User: What chemical problem does this site on the DUF551 domain-containing protein from Gammaproteobacteria pose for a nanobody?

Target: MEWIKCSERLPEIRDDSVIVYFSHGSMDMVHIEDYFCDVPNGEDEHGNQLYIKPYEYRGITHWMDFPQSPTGE

Starting nanobody: QVQLQESGGGLVQAGGSLRLSCAASGSVRPGSPMTWYRQAPGKQREWVATMPAGGFTNYASSVEGRFTLSRDNAKNTVYLQMNSLKPEDTAVYYCNLVRLYTEYWGQGTQVTVSS

This is the structural model for those sequences.
């Protein structure tokens, strides 16, 4: 298992959680939808909707899937 | 399936206050992002405010300083406290939630601000 950079690839949106790494060195588990889906965040000067994914303002730089469960299959 | 139910709309004089609620039920998780939009007659639907995961709220410039989001995760409910209301805040207010690429809308609640 290797860390995946958020700048390279984000998790597929699904009803699941991933392990995340914060830029200042801590780790946590987050639900994919909460941090990696677009949410409305402001409008541009022409009135078009702007979006952000929460991982960006939460300082999440890397993610990985959980390891395989101990039962294997 | 997700269901959204808005409540708390009504008629209020300019300068008054209302609190809107958006209750989510069905296959939602506590703390799911929720967004308020509004639509006045003859106008396009307008973004009002977003309650994202982690509690970092954001507001449209037209309402910033007057409207406040809050959340009760135990009830899967987001509140929009609207203070210092103006006639231009008159609209149907809708809440919105996205789950697994599916967008869900409430039926809307009417807010009317008289001068």
């Amino acid at each position: 298992m290797e860390w995946i950079k958020c700048s390279e690839r984000l998790p597929e949106i699904r009803d699941d959680s991933v392990i995340v790494y914060f830029s200042h060195g801590s780790m946590d588990m987050v639900h994919i939808e909460d941090y990696f889906c677009d949410v409305p965040n402001g409008e541009d000067e022409h009135g078009n909707q702007l979006y952000i994914k929460p991982y960006e303002y939460r300082g999440i730089t890397h993610w990985m899937d959980f390891p395989q469960s101990p039962t294997g299959e | 399936q997700v269901q959204l139910q808005e409540s708390g709309g009504g008629l209020v004089q300019a300068g008054g206050s209302l609190r809107l609620s958006c209750a989510a039920s069905g296959s939602v998780r506590p703390g799911s992002p929720m967004t308020w939009y509004r639509q006045a007659p003859g106008k396009q639907r307008e973004w009002v405010a977003t309650m994202p995961a982690g509690g970092f709220t954001n507001y449209a410039s037209s309402v910033e300083g007057r409207f406040t989001l809050s959340r009760d995760n135990a009830k899967n409910t987001v509140y929009l406290q609207m203070n210092s209301l103006k006639p231009e805040d008159t609209a149907v207010y809708y809440c919105n939630l996205v789950r697994l690429y599916t967008e869900y809308w409430g039926q809307g609640t009417q807010v009317t601000v008289s001068s």

Model: The site mixes acidic side chains with exposed hydrophobic ones and some arginines, so a binder has to cover greasy surface while giving nearby charges suitable partners. All structures and binding outcomes here are computed, not measured. Numbering runs sequentially along each chain, without an antibody scheme, and each variant is compared with the incumbent, the best design so far.

User: The binder's Leu100, in CDR3, lies against the target's Arg14, Asp15 and Glu33, and its backbone hydrogen-bonds to Glu33. Quick check on L100R: gain, loss, or wash?

Model: A predicted loss. Arg100 touches only the target's Ile13, which the binder's Tyr101 no longer reaches, and the salt bridge to the target's Asp15 passes from binder Arg99 to Arg29. Despite the acids nearby, arginine seems unable to sit where leucine does.

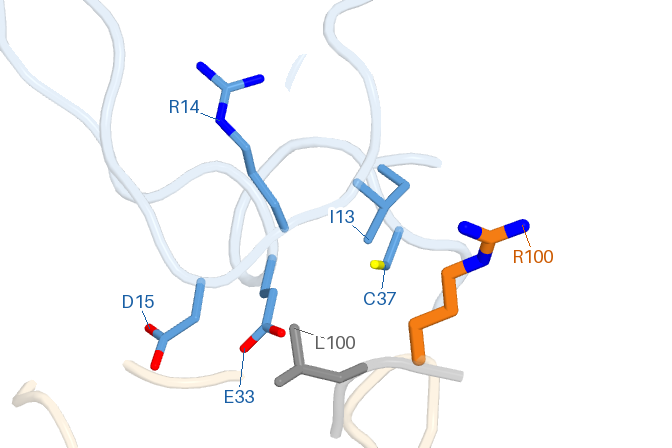
L100R near Ile13, Arg14, Asp15 and Glu33, with the old side chain gray, the new one orange and these target residues blue. The close-ups each come from a single predicted structure, whose polar contacts are dashed; the text goes by what most predictions agree on, which may be fewer bonds.

User: The binder's Tyr101 rests on the target's Ile13. Does Y101G do anything to binding at all?

Model: Not really, it's predicted to be neutral. Gly101 makes no lasting contact with the target, which suggests that the ring contributes little. The starting design remains the incumbent.

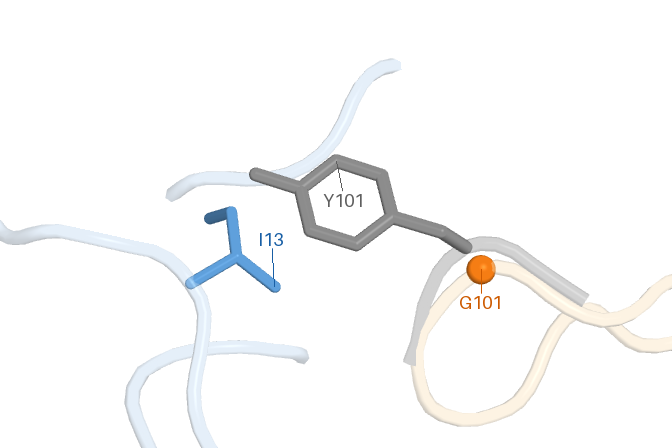
Y101G beside the target's Ile13.

User: What happens to binding when the nanobody carries L100E, replacing the leucine that meets the target's Arg14, Asp15 and Glu33?

Model: Predicted binding deteriorates sharply. Glu100 finds no stable partner, and the binder's Pro52 loses touch with the target's Tyr57. The target's Asp15 and Glu33 probably repel the added carboxylate.

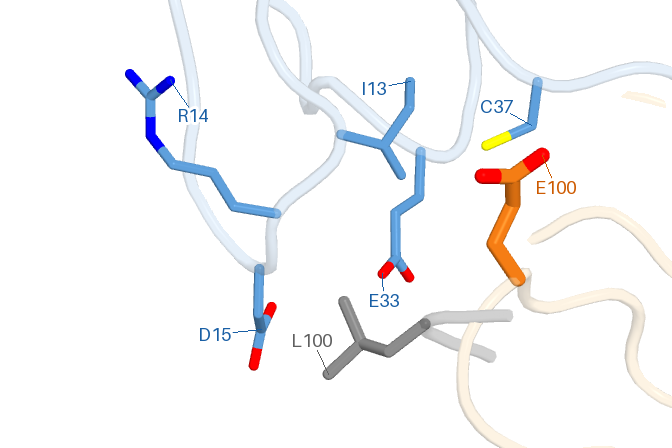
L100E with the target's Arg14, Asp15 and Glu33.

User: In CDR1, Pro33 sits against the target's Val39. Is this binder improved by P33S?

Model: It appears so in the predictions, and this variant becomes the incumbent. Ser33 only grazes Val39, the binder's framework Tyr37 gains a hydrogen bond to the target's Gln49, and binder Pro52 leaves target Tyr57. Removing proline's rigid ring may let the nanobody settle differently, though the local contact alone doesn't explain the gain.

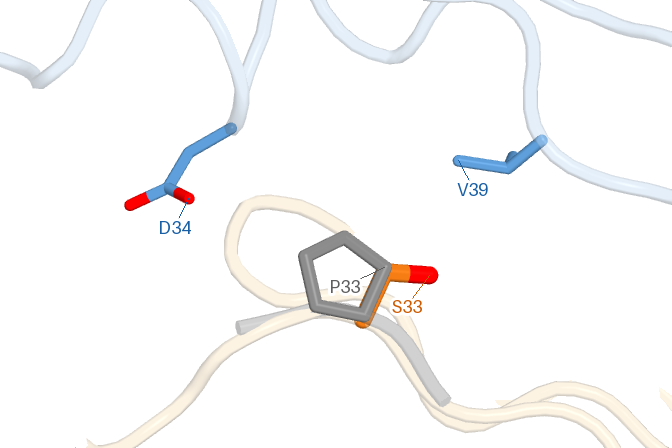
P33S near the target's Asp34 and Val39.

User: The binder's Thr35 touches the target's Pro40. Is T35W a gain, a loss, or a wash?

Model: A large predicted loss. The nanobody can no longer be placed reliably on the target, so there are no new contacts to interpret. An indole is probably too bulky for the space beside Pro40.

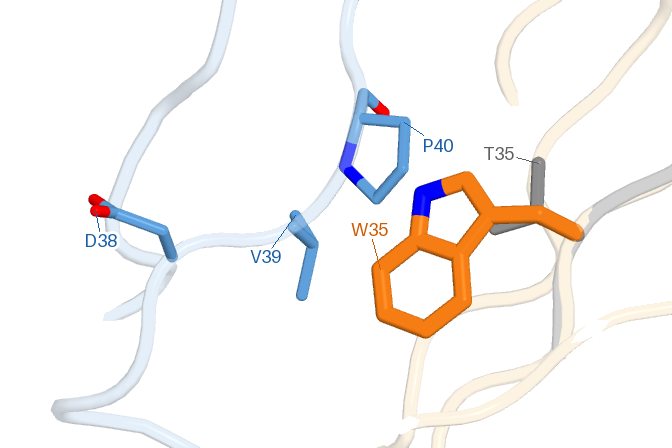
T35W laid onto the earlier design's pose, by the target's Asp38, Val39 and Pro40.

User: In CDR2, the Gly54 backbone hydrogen-bonds to the target's Arg58, and the binder's Asn58 to the target's Asn41. Do G54D and N58Q together do anything to binding?

Model: Yes, they strengthen it in the model, and both are carried forward. Asp54 keeps the backbone bond, adds a salt bridge to Arg58 and a hydrogen bond to the target's Tyr57, and nestles against both and the target's Tyr35. Gln58 touches Asn41 without the hydrogen bond. The binder's Trp47 and Pro52 also pick up the target's Pro40 and Val39, respectively. The new charge pair is a plausible cause, but this variant cannot separate the two substitutions.

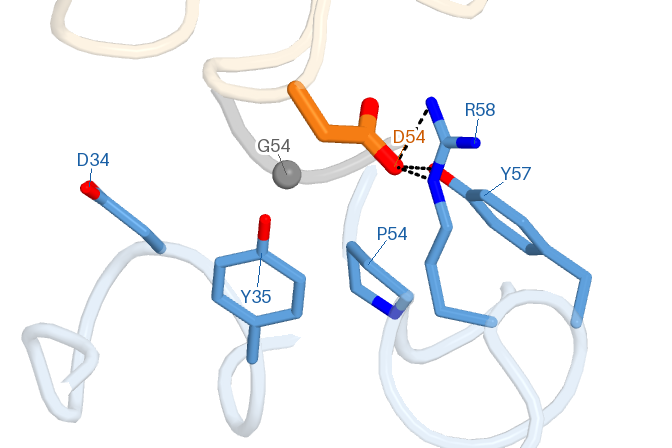
G54D among the target's Tyr35, Tyr57 and Arg58.

User: The binder's Arg29 leans on and hydrogen-bonds to the target's His31 and forms a salt bridge with Asp34, while binder Tyr101 touches target Ile13. What happens with R29S plus Y101F?

Model: Binding is expected to deteriorate greatly, and no dependable bound arrangement emerges. Since position 101 tolerates even glycine, suspicion falls on losing arginine's charge and reach, although R29S is not tested alone.

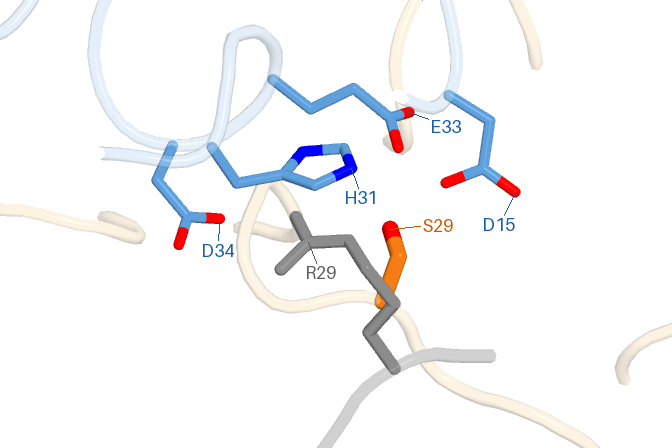
R29S laid onto the earlier design's pose, near the target's His31, Glu33 and Asp34.

User: Is the binder improved by T35V, at the threonine next to the target's Pro40?

Model: It appears not; predicted binding worsens. Val35 still meets Pro40, but the nanobody shifts. Its Tyr37 loses the target's Gln49, and its Trp47 loses a backbone hydrogen bond to the target's Glu43. New hydrogen bonds from binder Asp54 and Ser61 to target Tyr35, Tyr57 and Glu43 don't make up for it. Valine is nearly threonine's size, so the hydroxyl may help set the binding geometry.

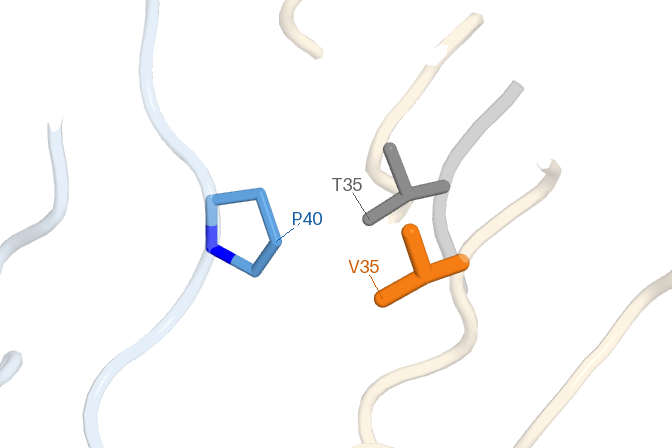
T35V beside the target's Pro40.

User: Pro52 in CDR2 contacts the target's Val39. Quick check on P52F: gain, loss, or wash?

Model: A predicted gain, making this the incumbent. Phe52 spreads across the target's Val39, Asn41, Ile52, Pro54 and Tyr57. Some contacts lapse, namely binder Trp47 with target Pro40, Thr50 with Val39, and Asp54 with Tyr35. The ring likely outweighs them by covering a mostly hydrophobic patch that proline is too small to span.

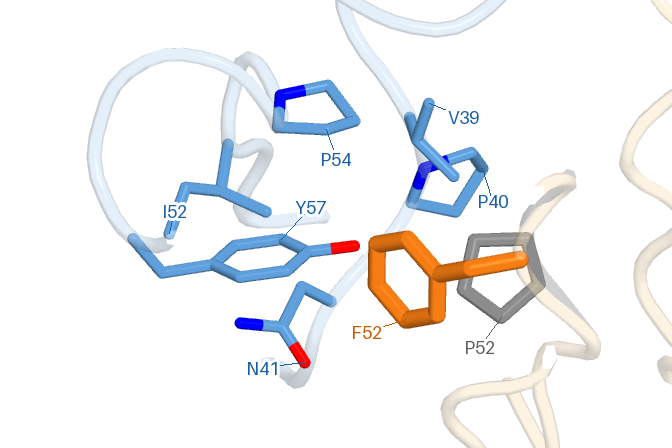
P52F among the target's Val39, Asn41, Ile52, Pro54 and Tyr57.

User: The binder's Phe56 lies against the target's Tyr57. Does F56Q affect binding at all?

Model: Not really, it's computed to be neutral, and the incumbent stays. Gln56 also lies against Tyr57, while binder Asp54 loses some packing with target Arg58. This contact apparently doesn't require an aromatic ring.

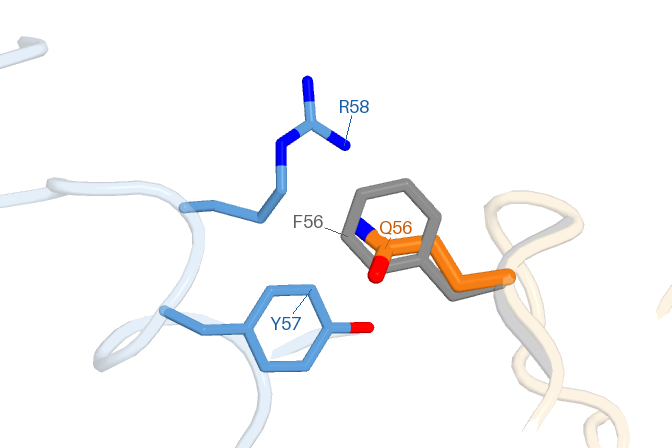
F56Q near the target's Tyr57 and Arg58.

User: What happens when the binder carries Y101H, changing the ring that rests on the target's Ile13?

Model: Predicted binding stays level, so Tyr101 is retained. His101 keeps the Ile13 contact. Together with the glycine result, this suggests a permissive position.

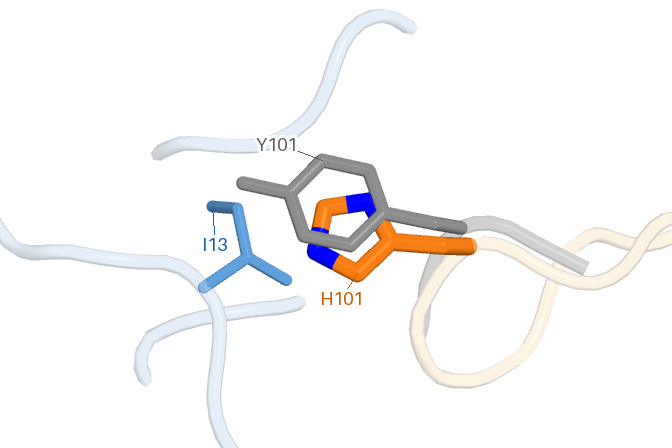
Y101H beside the target's Ile13.

User: The binder's Phe56 touches the target's Tyr57, while Thr102 in CDR3 has no regular partner. Is the design improved by F56Q with T102I?

Model: It appears not; the prediction is about the same, and neither is kept. Gln56 behaves as it does alone, and Ile102 makes no consistent contact, so its extra hydrophobic surface probably has nothing on the target to cover.

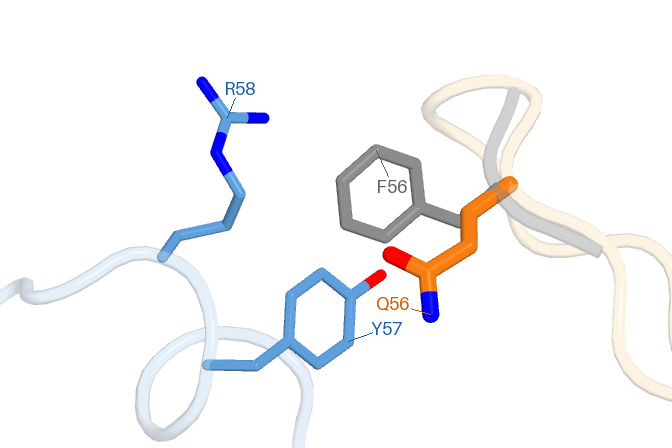
F56Q in the paired variant, with the target's Tyr57 and Arg58.

User: Back at the binder's Thr35, against the target's Pro40, is T35I a gain, a loss, or a wash?

Model: A large predicted loss. Ile35 still touches Pro40, and binder Trp47 and Thr50 regain target Pro40 and Val39. As with valine, however, the framework loses Tyr37's contacts with Gln49 and Trp47's backbone bond to Glu43. Valine, isoleucine and tryptophan together suggest that removing the hydroxyl hurts and adding bulk hurts more.

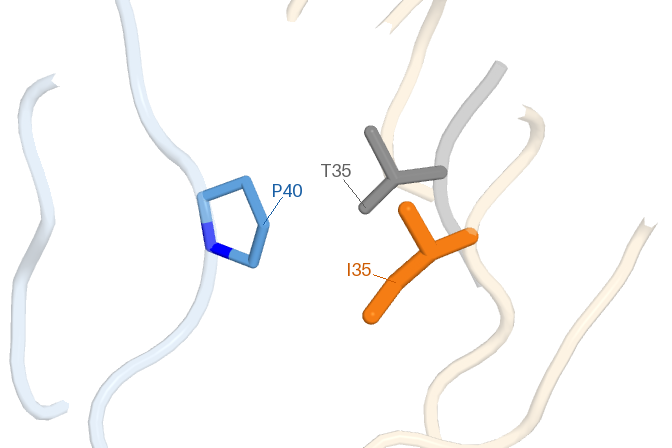
T35I beside the target's Pro40.

User: Arg99 in CDR3 forms salt bridges with the target's Asp15 and Glu33. Does R99Q do anything to binding?

Model: Yes, it greatly weakens modelled binding. Gln99 merely brushes Glu33, and both bridges vanish. Glutamine is polar but shorter and uncharged, so this acidic pair seems to need a positive charge with enough reach.

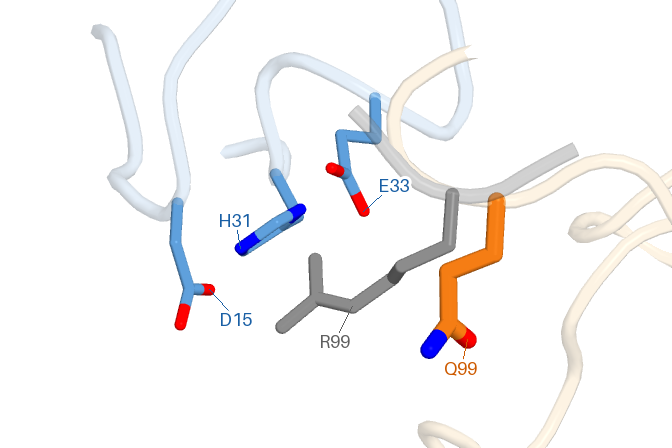
R99Q with the target's Asp15, His31 and Glu33.

User: The binder's Leu100 contacts the target's Arg14, Asp15 and Glu33, with a backbone bond to the last. What happens with L100I?

Model: Binding is predicted to deteriorate. Ile100 touches the target's Ile13, Arg14 and Glu33 but loses Asp15 and the backbone bond, and binder Tyr101 comes off Ile13. Branching next to the backbone may displace the loop. Arginine and glutamate forfeit the same bond, which points to leucine's particular shape.

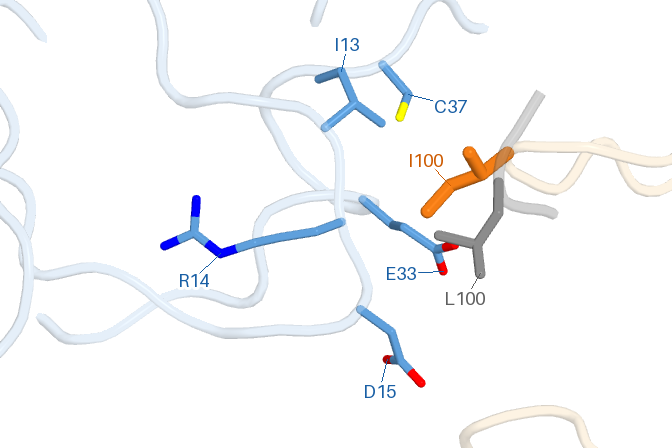
L100I among the target's Ile13, Arg14, Asp15 and Glu33.

User: The binder's Phe52 covers the target patch around Val39 and Pro54, and its Asp54 engages the target's Tyr57 and Arg58. Is the design improved by reverting both, with F52P and D54G?

Model: It appears not; predicted binding worsens greatly, with no trustworthy placement on the target. That fits the ring and the carboxylate helping to anchor CDR2, although their shares of the loss can't be separated.

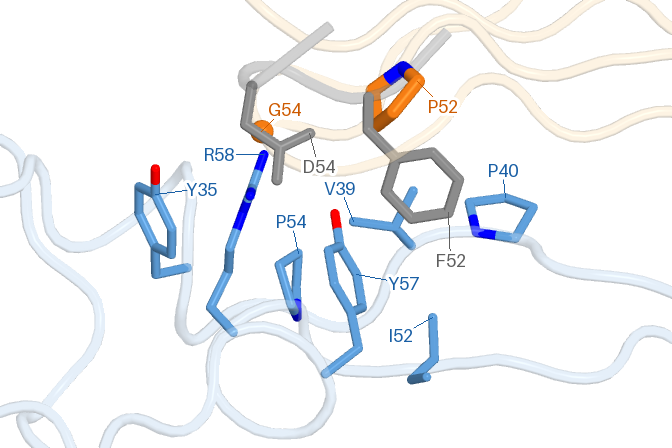
F52P and D54G laid onto the earlier design's pose, near the target's Val39, Ile52, Pro54, Tyr57 and Arg58.

User: The binder's Phe52 also touches the target's Asn41 within that patch, and Val98 in CDR3 just skims the target's Glu33. F52Y with V98I: gain, loss, or wash?

Model: A predicted loss. Tyr52 keeps the hydrophobic contacts and hydrogen-bonds to Asn41. Ile98 lightly meets the target's Glu33, Asp38 and Pro40, and binder Ser33 closes on target Val39. These contacts don't explain the decline, and neither substitution can be blamed alone.

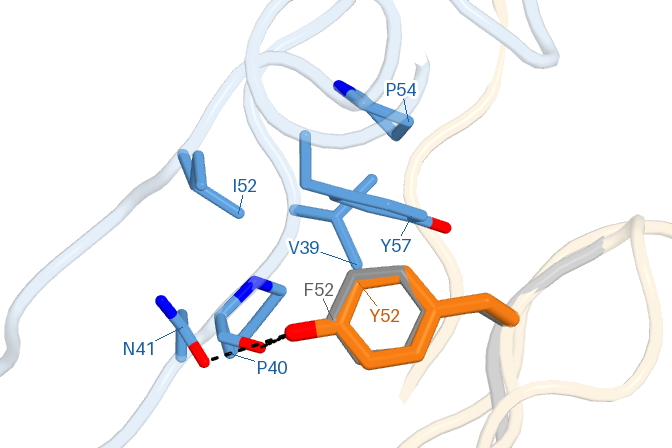
F52Y among the target's Val39, Asn41, Ile52, Pro54 and Tyr57.

User: The binder's Ser33 grazes the target's Val39, part of the patch under binder Phe52. Do S33N and F52L together change binding?

Model: Yes, they're predicted to weaken it. Asn33 contacts Val39 and hydrogen-bonds to the backbone of the target's Asp34, and binder Gln58 meets target Asn41. But Leu52 reaches only the target's Val39 and Pro54, and binder Asp54 loses its packing against target Tyr57. Reduced coverage of the patch is a likely cause, though Asn33 may contribute.

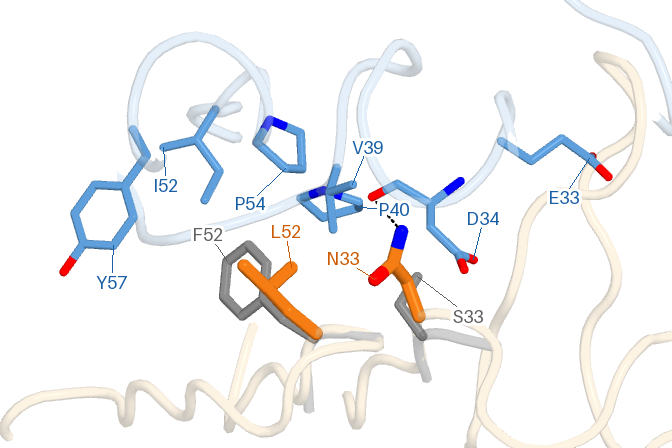
F52L and S33N with the target's Asp34, Val39, Pro54 and Tyr57.

User: Which design comes out best overall?

Model: The one carrying P33S, P52F, G54D and N58Q. It is predicted to bind far better than the start, with a confidently modelled interface.

Its sequence: QVQLQESGGGLVQAGGSLRLSCAASGSVRPGSSMTWYRQAPGKQREWVATMFADGFTQYASSVEGRFTLSRDNAKNTVYLQMNSLKPEDTAVYYCNLVRLYTEYWGQGTQVTVSS

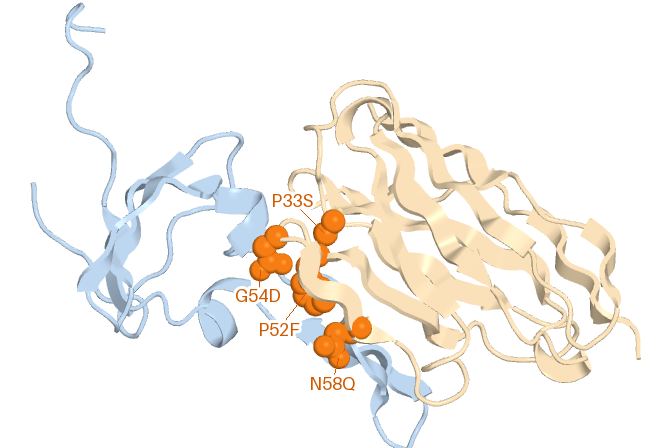
The whole final complex, with the target pale blue, the binder pale orange and the side chains that differ from the start as orange spheres.

User: What does this target want from a binder?

Model: The predictions favor matched charges: binder Arg99 against the target's Asp15 and Glu33 and, on less direct evidence, Arg29 against Asp34 and Asp54 against Arg58. They favor phenylalanine at binder position 52 to cover the patch formed by the target's Val39, Ile52, Pro54 and Tyr57.

Fit also seems to matter. Leucine suits binder position 100, serine does better than proline at 33, and small, polar threonine at 35 goes with framework hydrogen bonds from Tyr37 and Trp47 to the target's Gln49 and Glu43. Binder positions 56, 101 and 102 tolerate the substitutions tried without benefiting.

The predictions argue against hydrophobic or bulky replacements at 35, charged or beta-branched residues at 100, shrinking the side chain at 52, and removing the arginines that face the target's acids.